Biochemist: The target is very short patch repair endonuclease: MADFLSPEQRSERMSRIRSKDTSPELALRRALHALGLRFRVHYRRLPGKPDIALPRFKTVILVHGCFWHRHAGCKIASTPKSKTPFWQEKFDRNVQRDQRNTAAIEELGWKVIVAWECELGSQRKAEEVARRVASEIGQRRPA

The starting antibody Fv is: VH: QVQLQESGPGLVKPSETLSLTCTVSGFIVGEENWHWVRQAPGKGLEWLGVIRQDDIKYYNTPFTSRLTISVDTSKNQFSLKLSSVTAADTAVYYCAREEIGAFDHWGQGTLVTVSS VL: EIVLTQSPDFQSVTPKEKVTITCRASQSVLRNLHWYQQKPDQSPKLLIKHASNLESGIPSRFSGSGSGTDFTLTINSLEAEDAATYYCQQSQSTLDTFGQGTKLEIK

The predicted pose of the binder on its target:
């Protein structure tokens, strides 16, 4: 009757649904553009291909999902009560990768700003984050 | 080279509409954020409003019912209309360009007098 | 509305003195605070952006500091040409505001 993907095709397709342009990231990019900030997306010249780069100010913005990147004190970053060793191993791996990528970017003289998904839940919230970015880059000389 | 130049009538009668144009060179008007700022004689700077490159407008609270800011991309201009003027609207009017919150380019200013 | 209060309103100064002007915001503006100089019958001129970044072409005797609610513009070794009115402006809110101004005159 209706055509359905097989369980393997659905699993493979779901594992490949990793959008680089998520709704929180898009909201932030729109807000940055509205402030007149020039940026590059998925900047390949840096470790970890940061989501947003401001080369003029040697600054990157990492847009982090709160659950996977363990936003401290955030309800979205709760730990599932079942399979705790499984989840803790996944979380530890992500945090260690985040720390390594941040350190590598900072070693190259770039500033790292983290924008969490819970801070980007609306266009108004994204505009507040963009103004925080403007404030933080005011401490750097343009290239 | 960058230049902003205000133009419009220097004298406006009470209750009429004050209308000013800022002519821009050195920038594409649709790609920047543009502000109007005024200064009554002997007084400080008063921010009036902005038209952003995304066509979003913000007006200072006392002016929300009287102020209109618009862009004419074909002439590379943006403009101000302030309706129902009184003597309190007598001021030097400046147009300005914003870069990341700061007003880095200003017009020379034009005096508008509201008088019978 | 974010109110910016400058101090002093007026100061009579001697050349070569160090001059300090303050700007206090009614709520945090982070570092989204900018300073302008206006001489009589002239347009305002941007001096300092984002609290401490000197605008291109502005003499190094001008400097700015602060964040949050308290900001300072400093003129090290005042020149006669620095006689002007100085304004702070915030861009943290979508509704921008200016301080009331600080007028510097030469003794």
């Amino acid at each position: 009757m209706a055509d359905f993907l097989s369980p393997e095709q659905r699993s493979e397709r779901m594992s490949r649904i990793r959008s680089k342009d998520t709704s929180p990231e898009l909201a932030l990019r729109r807000a940055l553009h509205a402030l007149g900030l020039r940026f590059r997306v998925h900047y390949r010249r840096l470790p970890g291909k940061p989501d947003i780069a401001l080369p003029r100010f040697k600054t990157v913005i990492l847009v982090h999902g709160c659950f996977w990147h363990r936003h401290a004190g955030c309800k979205i970053a709760s730990t599932p009560k079942s399979k705790t060793p499984f989840w803790q191993e996944k979380f530890d791996r992500n945090v260690q990768r985040d720390q390594r990528n941040t350190a590598a970017i900072e070693e190259l003289g770039w500033k790292v700003i983290v924008a969490w998904e819970c801070e980007l839940g609306s266009q108004r919230k994204a505009e507040e984050v963009a103004r925080r970015v403007a404030s933080e880059i005011g401490q750097r000389r343009p290239a | 080279q960058v230049q902003l130049q205000e133009s419009g009538p220097g004298l406006v009668k009470p209750s009429e509409t004050l209308s000013l144009t800022c002519t821009v060179s050195g920038f594409i008007v649709g790609e920047e954020n543009w502000h109007w700022v005024r200064q009554a004689p002997g007084k400080g700077l008063e921010w009036l409003g902005v038209i952003r490159q995304d066509d979003i407008k913000y007006y200072n609270t006392p002016f929300t019912s009287r102020l209109t800011i618009s862009v004419d991309t074909s002439k590379n201009q943006f403009s101000l209309k302030l309706s129902s003027v009184t003597a309190a609207d007598t001021a030097v009017y400046y147009c300005a360009r914003e870069e990341i919150g700061a007003f880095d380019h200003w017009g020379q200013g034009t005096l508008v007098t509201v008088s019978s | 509305e974010i109110v910016l209060t400058q101090s002093p309103d007026f100061q009579s100064v001697t050349p070569k003195e160090k001059v300090t002007i303050t700007c206090r915001a009614s709520q945090s503006v982070l570092r989204n605070l900018h300073w302008y100089q206006q001489k009589p019958d002239q347009s305002p001129k941007l001096l300092i952006k984002h609290a401490s970044n000197l605008e291109s072409g502005i003499p190094s005797r001008f400097s700015g500091s602060g964040s949050g609610t308290d900001f300072t513009l400093t003129i090290n070794s005042l020149e006669a040409e620095d006689a002007a009115t100085y304004y702070c402006q915030q861009s943290q809110s979508t509704l921008d505001t200016f301080g009331q101004g600080t007028k510097l005159e030469i003794k």

Structural biologist: All structures and binding changes here are computational predictions, not measurements.

Biochemist: Numbering each chain sequentially, does heavy-chain G101L outperform the starting design?

Structural biologist: Yes, predicted binding is far better, and it becomes the reference. Glycine makes no steady contact from this CDR-H3 position, whereas leucine rests against target Leu35 and Arg131. Light-chain His50 also reaches target Ala134. The added nonpolar burial probably outweighs contacts lost elsewhere with target His33, Ala134 and Arg131.

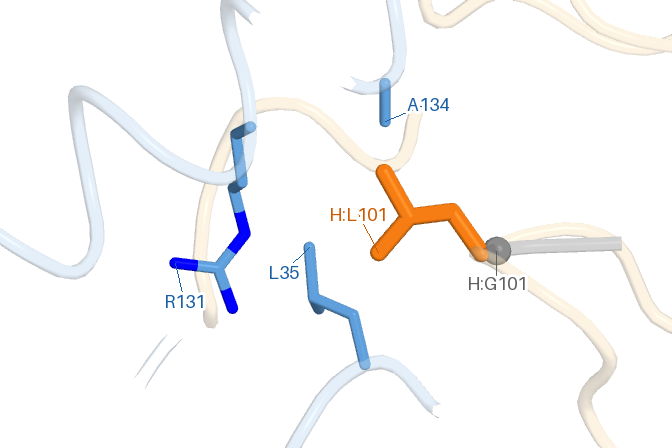
Heavy-chain G101L, old residue gray and new orange, with target Leu35, Arg131 and Ala134 in blue. Throughout, dashed lines are the polar contacts of just the one model drawn; the description keeps to bonds found in a majority of the models.

Biochemist: Does heavy-chain R52I with I100V improve binding, or is it a liability?

Structural biologist: It's a severe predicted liability. In CDR-H2, Arg52 forms a salt bridge with target Glu127, while CDR-H3 Ile100 covers target Leu37 and Phe57. The mutant cannot be placed reliably, and the lost charge, the shorter side chain or both could be responsible.

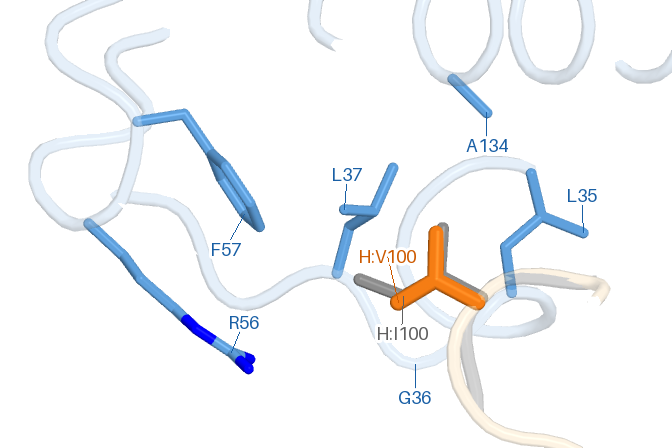
Heavy-chain I100V overlaid on the reference pose, with target Leu37 and Phe57.

Biochemist: Consider light-chain N53I. Does it raise, lower or preserve binding?

Structural biologist: Preserves it, in the model. This CDR-L2 asparagine hydrogen-bonds to the backbone of target Gly138. Isoleucine loses the bond but still touches that residue, suggesting the bond contributes little. The reference keeps asparagine.

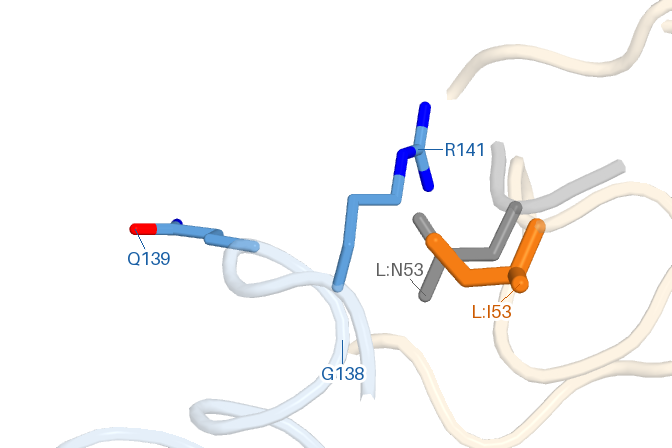
Light-chain N53I with target Gly138 and Gln139.

Biochemist: Is it correct that heavy-chain N33L outperforms the reference?

Structural biologist: No, it's predicted to underperform badly. Asn33, in CDR-H1, hydrogen-bonds to the backbone of target Ala34. Leucine is similar in size but lacks the amide, which may explain why no dependable binding arrangement emerges.

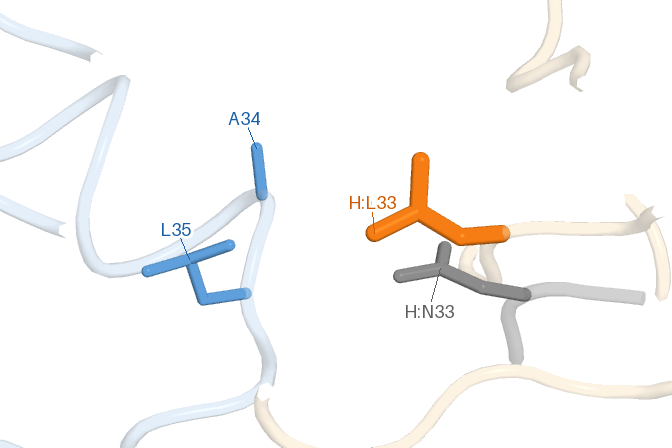
Heavy-chain N33L with target Ala34 and Leu35.

Biochemist: Do light-chain N53R and T94S together help or hurt?

Structural biologist: Neither; they're computed as neutral and aren't kept. The arginine trades asparagine's contacts with target Gly138 for packing against target Pro142. In CDR-L3, threonine and serine alike only graze target Arg131.

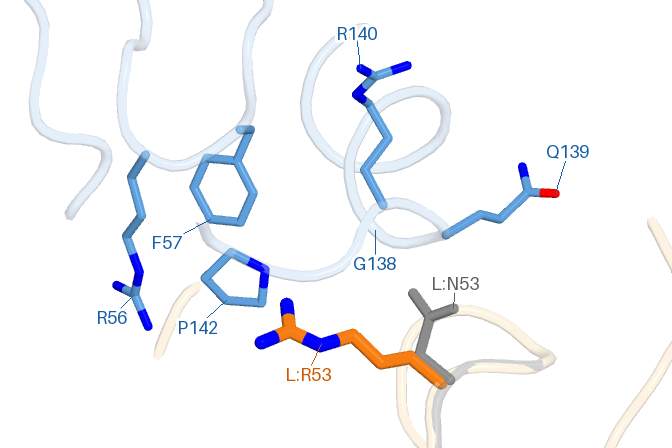
Light-chain N53R with target Gly138 and Pro142.

Biochemist: Does heavy-chain Q53N raise, lower or preserve binding?

Structural biologist: Raises it, by prediction, so this becomes the reference. Both amides hydrogen-bond from CDR-H2 to the backbone of target His33, but the shorter asparagine also nestles against target Ala34. Heavy-chain Arg52 no longer sits near the like charge of target Arg131, so a closer fit and less repulsion may both contribute.

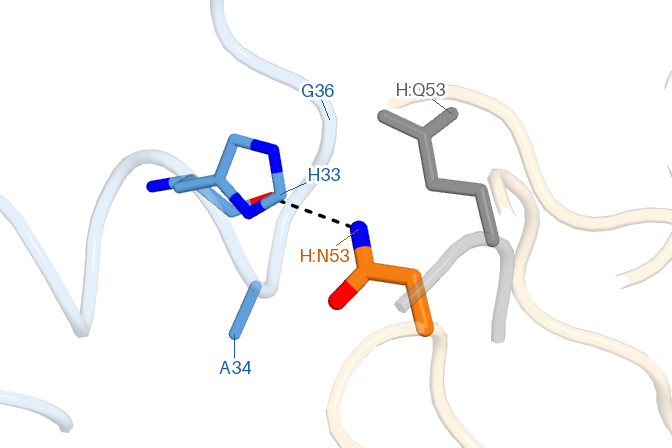
Heavy-chain Q53N with target His33 and Ala34.

Biochemist: Would you say heavy-chain E99Y outperforms that reference?

Structural biologist: No, predicted performance is on par, so the reference stands. The CDR-H3 glutamate forms a salt bridge with target Arg56, whereas tyrosine lies against target Gly36. Ring packing may compensate for the lost charge pair.

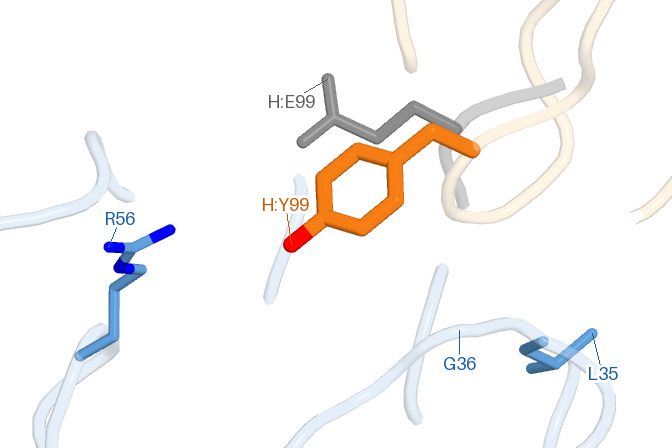
Heavy-chain E99Y with target Gly36 and Arg56.

Biochemist: Is heavy-chain N33L with light-chain S91D an improvement or a liability?

Structural biologist: A major liability in the model. Heavy-chain Asn33 normally bonds to target Ala34, and the backbone of light-chain Ser91 to target Arg131. The mutant's placement is uncertain. Since N33L is already very damaging alone, the aspartate's effect can't be judged.

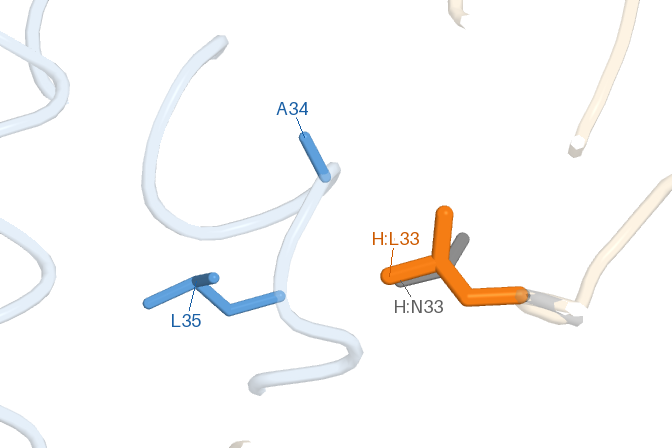
Heavy-chain N33L overlaid on the reference pose, with target Ala34 and Leu35.

Biochemist: Consider heavy-chain D55G. Which way does binding move?

Structural biologist: It's expected to hold steady. Neither residue makes a lasting target contact from this part of CDR-H2, so there seems little to gain or lose. Aspartate stays.

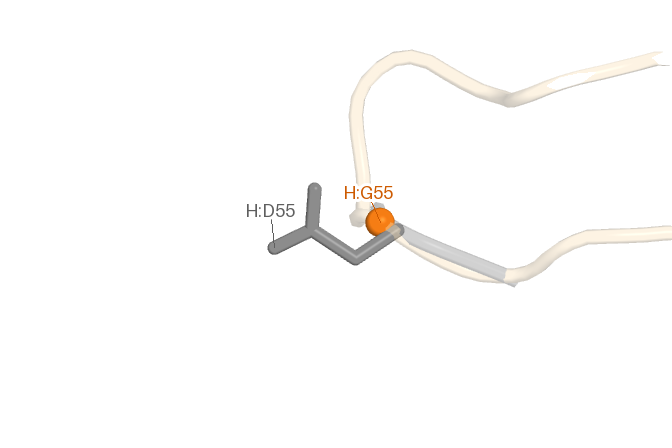
Heavy-chain D55G, with no target residue near enough to draw.

Biochemist: Does light-chain N32S beat the reference?

Structural biologist: No, predicted binding is far worse. This CDR-L1 asparagine hydrogen-bonds to the backbone of target Arg131 and Ser135, a helical turn apart, and packs against the latter. The mutant has no trustworthy pose; serine is probably too short to bridge those sites.

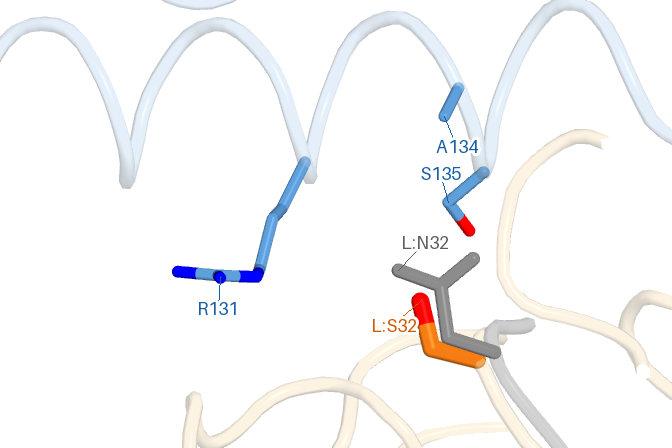
Light-chain N32S with target Arg131, Ala134 and Ser135.

Biochemist: Does heavy-chain I100F improve binding, or is it a liability?

Structural biologist: It's a predicted liability. Isoleucine packs against target Leu37 and Phe57 while its backbone hydrogen-bonds to that of target Leu35. Phenylalanine keeps the packing and adds target Ala134, Ile137 and Gly138, but loses the bond. Heavy-chain Leu101 also leaves target Arg131, and light-chain His50 leaves target Ala134. The ring seems to gain surface by disturbing the surrounding fit.

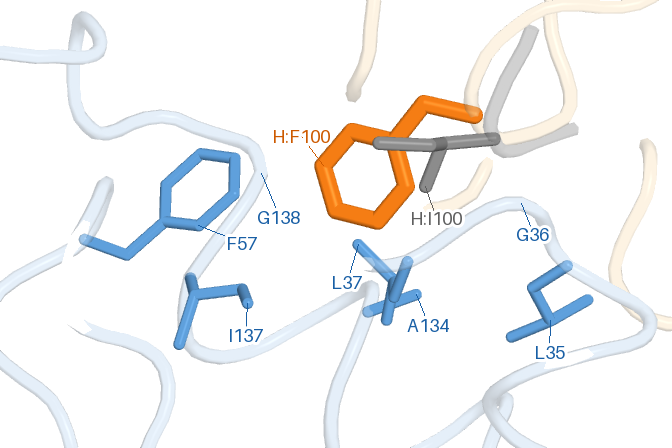
Heavy-chain I100F with target Leu35, Leu37, Phe57 and Ala134.

Biochemist: Take light-chain S93T. Is binding raised, lowered or preserved?

Structural biologist: Preserved, the model says, and serine stays. Either CDR-L3 residue only brushes target Arg131. Heavy-chain Asp54 is no longer close to the like charge of target Glu127, but without evident benefit.

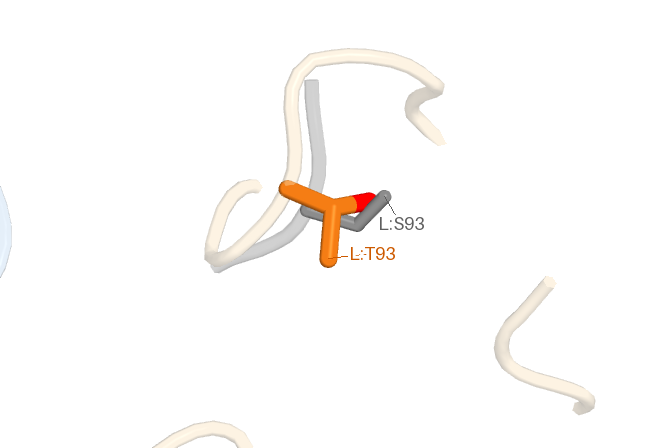
Light-chain S93T, with no target residue within drawing range.

Biochemist: On the current reference, does heavy-chain N33L alone come out ahead?

Structural biologist: No, it's predicted to fall far behind. The amide that bonds to target Ala34 is gone again, and the complex can't be modelled with confidence. Having heavy-chain Q53N in place doesn't rescue it.

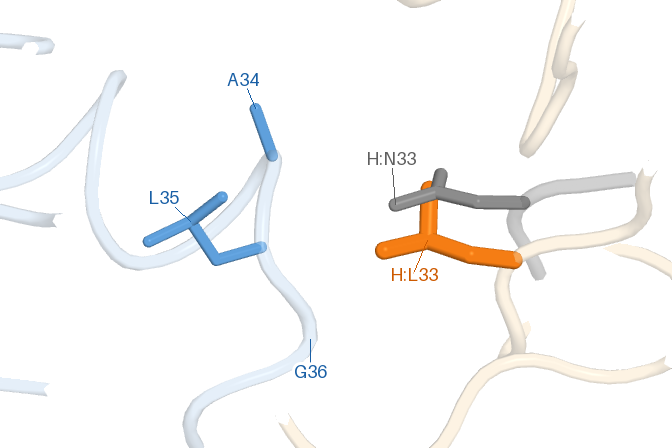
Heavy-chain N33L with target Ala34, Leu35 and Gly36.

Biochemist: Does heavy-chain L101F with light-chain S91Q help or hurt?

Structural biologist: It greatly hurts predicted binding. In the reference, the leucine packs against target Leu35 and Arg131, and the serine's backbone bonds to that same arginine. Larger residues might crowd this spot, but there's no reliable mutant structure, and neither mutation appears alone.

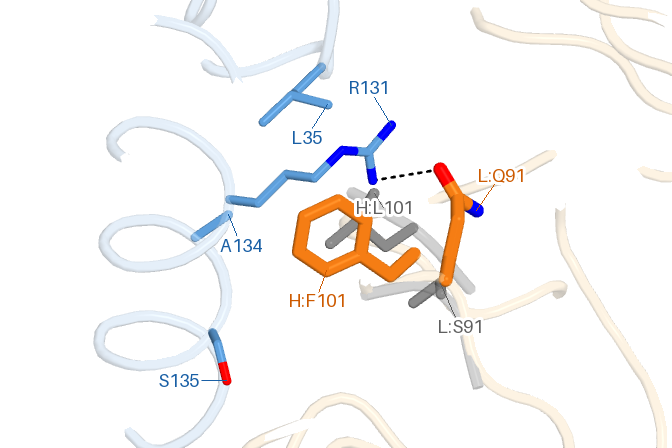
Heavy-chain L101F and light-chain S91Q with target Leu35 and Arg131.

Biochemist: Consider heavy-chain E98A with E99Y. Does the pair raise, lower or preserve binding?

Structural biologist: Raises it in the model, and both are carried forward. In CDR-H3, Glu98 hardly reaches target Leu35, and alanine has no steady contact. Tyr99 replaces the glutamate's salt bridge to target Arg56 with a hydrogen bond. Heavy-chain Ile100 gains target Ala134, while heavy-chain Leu101 loses target Arg131. Because E99Y alone is neutral, E98A appears to matter, either by itself or by letting the tyrosine settle differently.

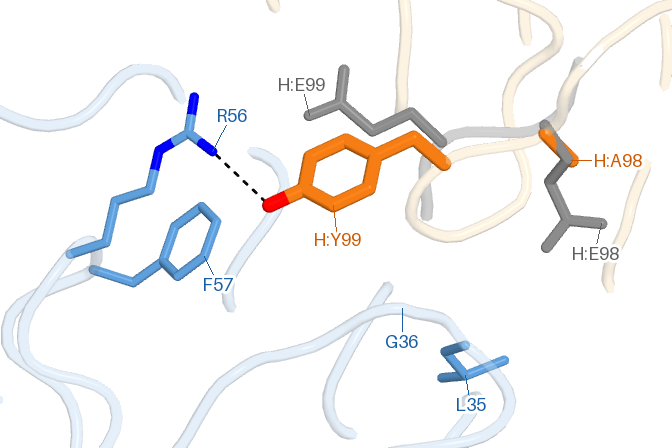
Heavy-chain E98A and E99Y with target Leu35 and Arg56.

Biochemist: Is it correct that light-chain R31K outperforms this reference?

Structural biologist: No, they're computed to be on par, and arginine stays. Both CDR-L1 residues lie against target Ser135 and Gln139 and bond to the serine through their backbone, so a similar long side chain seems sufficient. A new hydrogen bond from light-chain Ser52 to target Gln139 brings no clear gain.

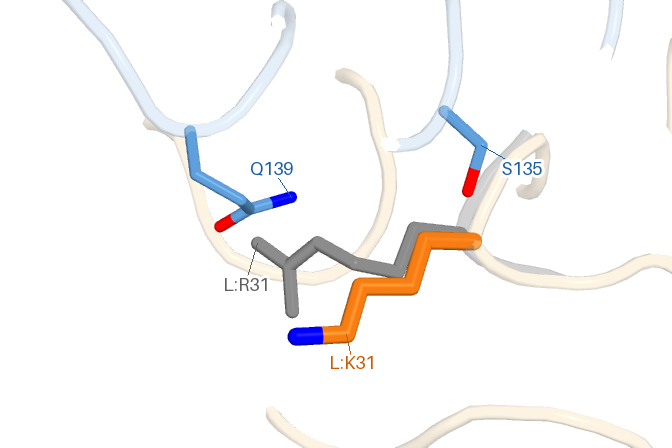
Light-chain R31K with target Ser135 and Gln139.

Biochemist: Is heavy-chain N33G with light-chain L30M an improvement or a liability?

Structural biologist: A large predicted liability. Glycine loses the hydrogen bond to target Ala34, while methionine keeps leucine's packing against target Arg132 and Ser135. Added contacts from heavy-chain Asn53 to target His33 and heavy-chain Leu101 to target Arg131 don't compensate. Given N33L, the missing amide is the likelier cause, though the pair isn't separated.

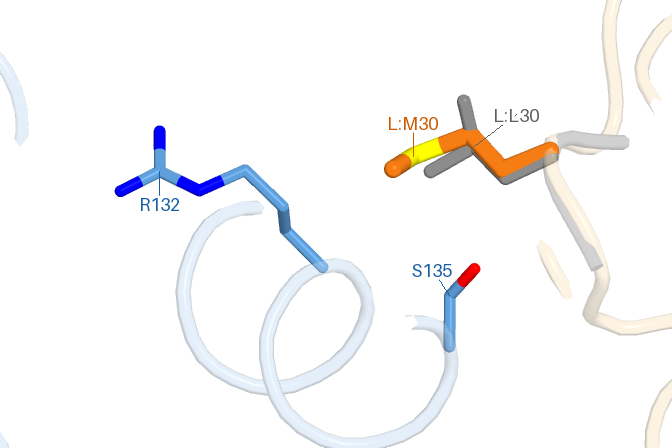
Light-chain L30M with target Arg132 and Ser135.

Biochemist: Which design ranks best overall?

Structural biologist: The one with heavy-chain Q53N, E98A, E99Y and G101L and an unchanged light chain. Its interface is confidently modelled, and its predicted binding is far better than the start's. Its sequence is: VH: QVQLQESGPGLVKPSETLSLTCTVSGFIVGEENWHWVRQAPGKGLEWLGVIRNDDIKYYNTPFTSRLTISVDTSKNQFSLKLSSVTAADTAVYYCARAYILAFDHWGQGTLVTVSS VL: EIVLTQSPDFQSVTPKEKVTITCRASQSVLRNLHWYQQKPDQSPKLLIKHASNLESGIPSRFSGSGSGTDFTLTINSLEAEDAATYYCQQSQSTLDTFGQGTKLEIK

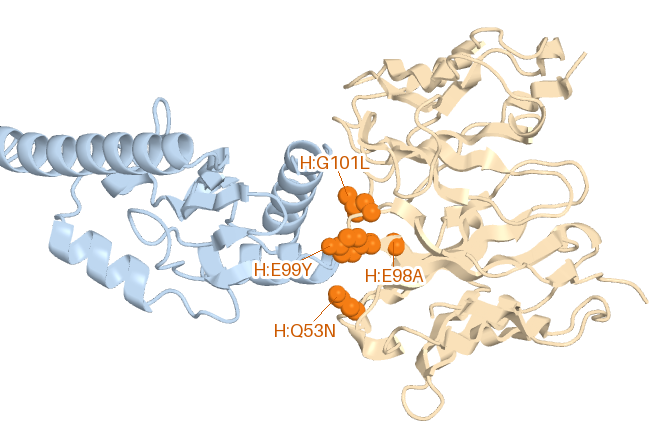
The final complex, target pale blue and antibody pale orange, with changed side chains as orange spheres.

Biochemist: So what does this target want from a binder?

Structural biologist: The predictions favor short amides that reach the backbone of its helices: heavy-chain Asn33 and Asn53 at target Ala34 and His33, and light-chain Asn32 at target Arg131 and Ser135. They also favor branched aliphatic side chains, heavy-chain Ile100 and Leu101, on the nonpolar patch of target Leu35, Leu37 and Phe57. Beside these, heavy-chain Ala98 with Tyr99 is preferred to two glutamates. Keeping heavy-chain Arg52 opposite target Glu127 looks prudent, though its contribution isn't isolated.

Heavy-chain position 55 and light-chain positions 31, 53, 93 and 94 tolerate the substitutions tried. The predictions argue against removing the amide of heavy-chain Asn33 or light-chain Asn32, and against phenylalanine at heavy-chain position 100 and possibly 101.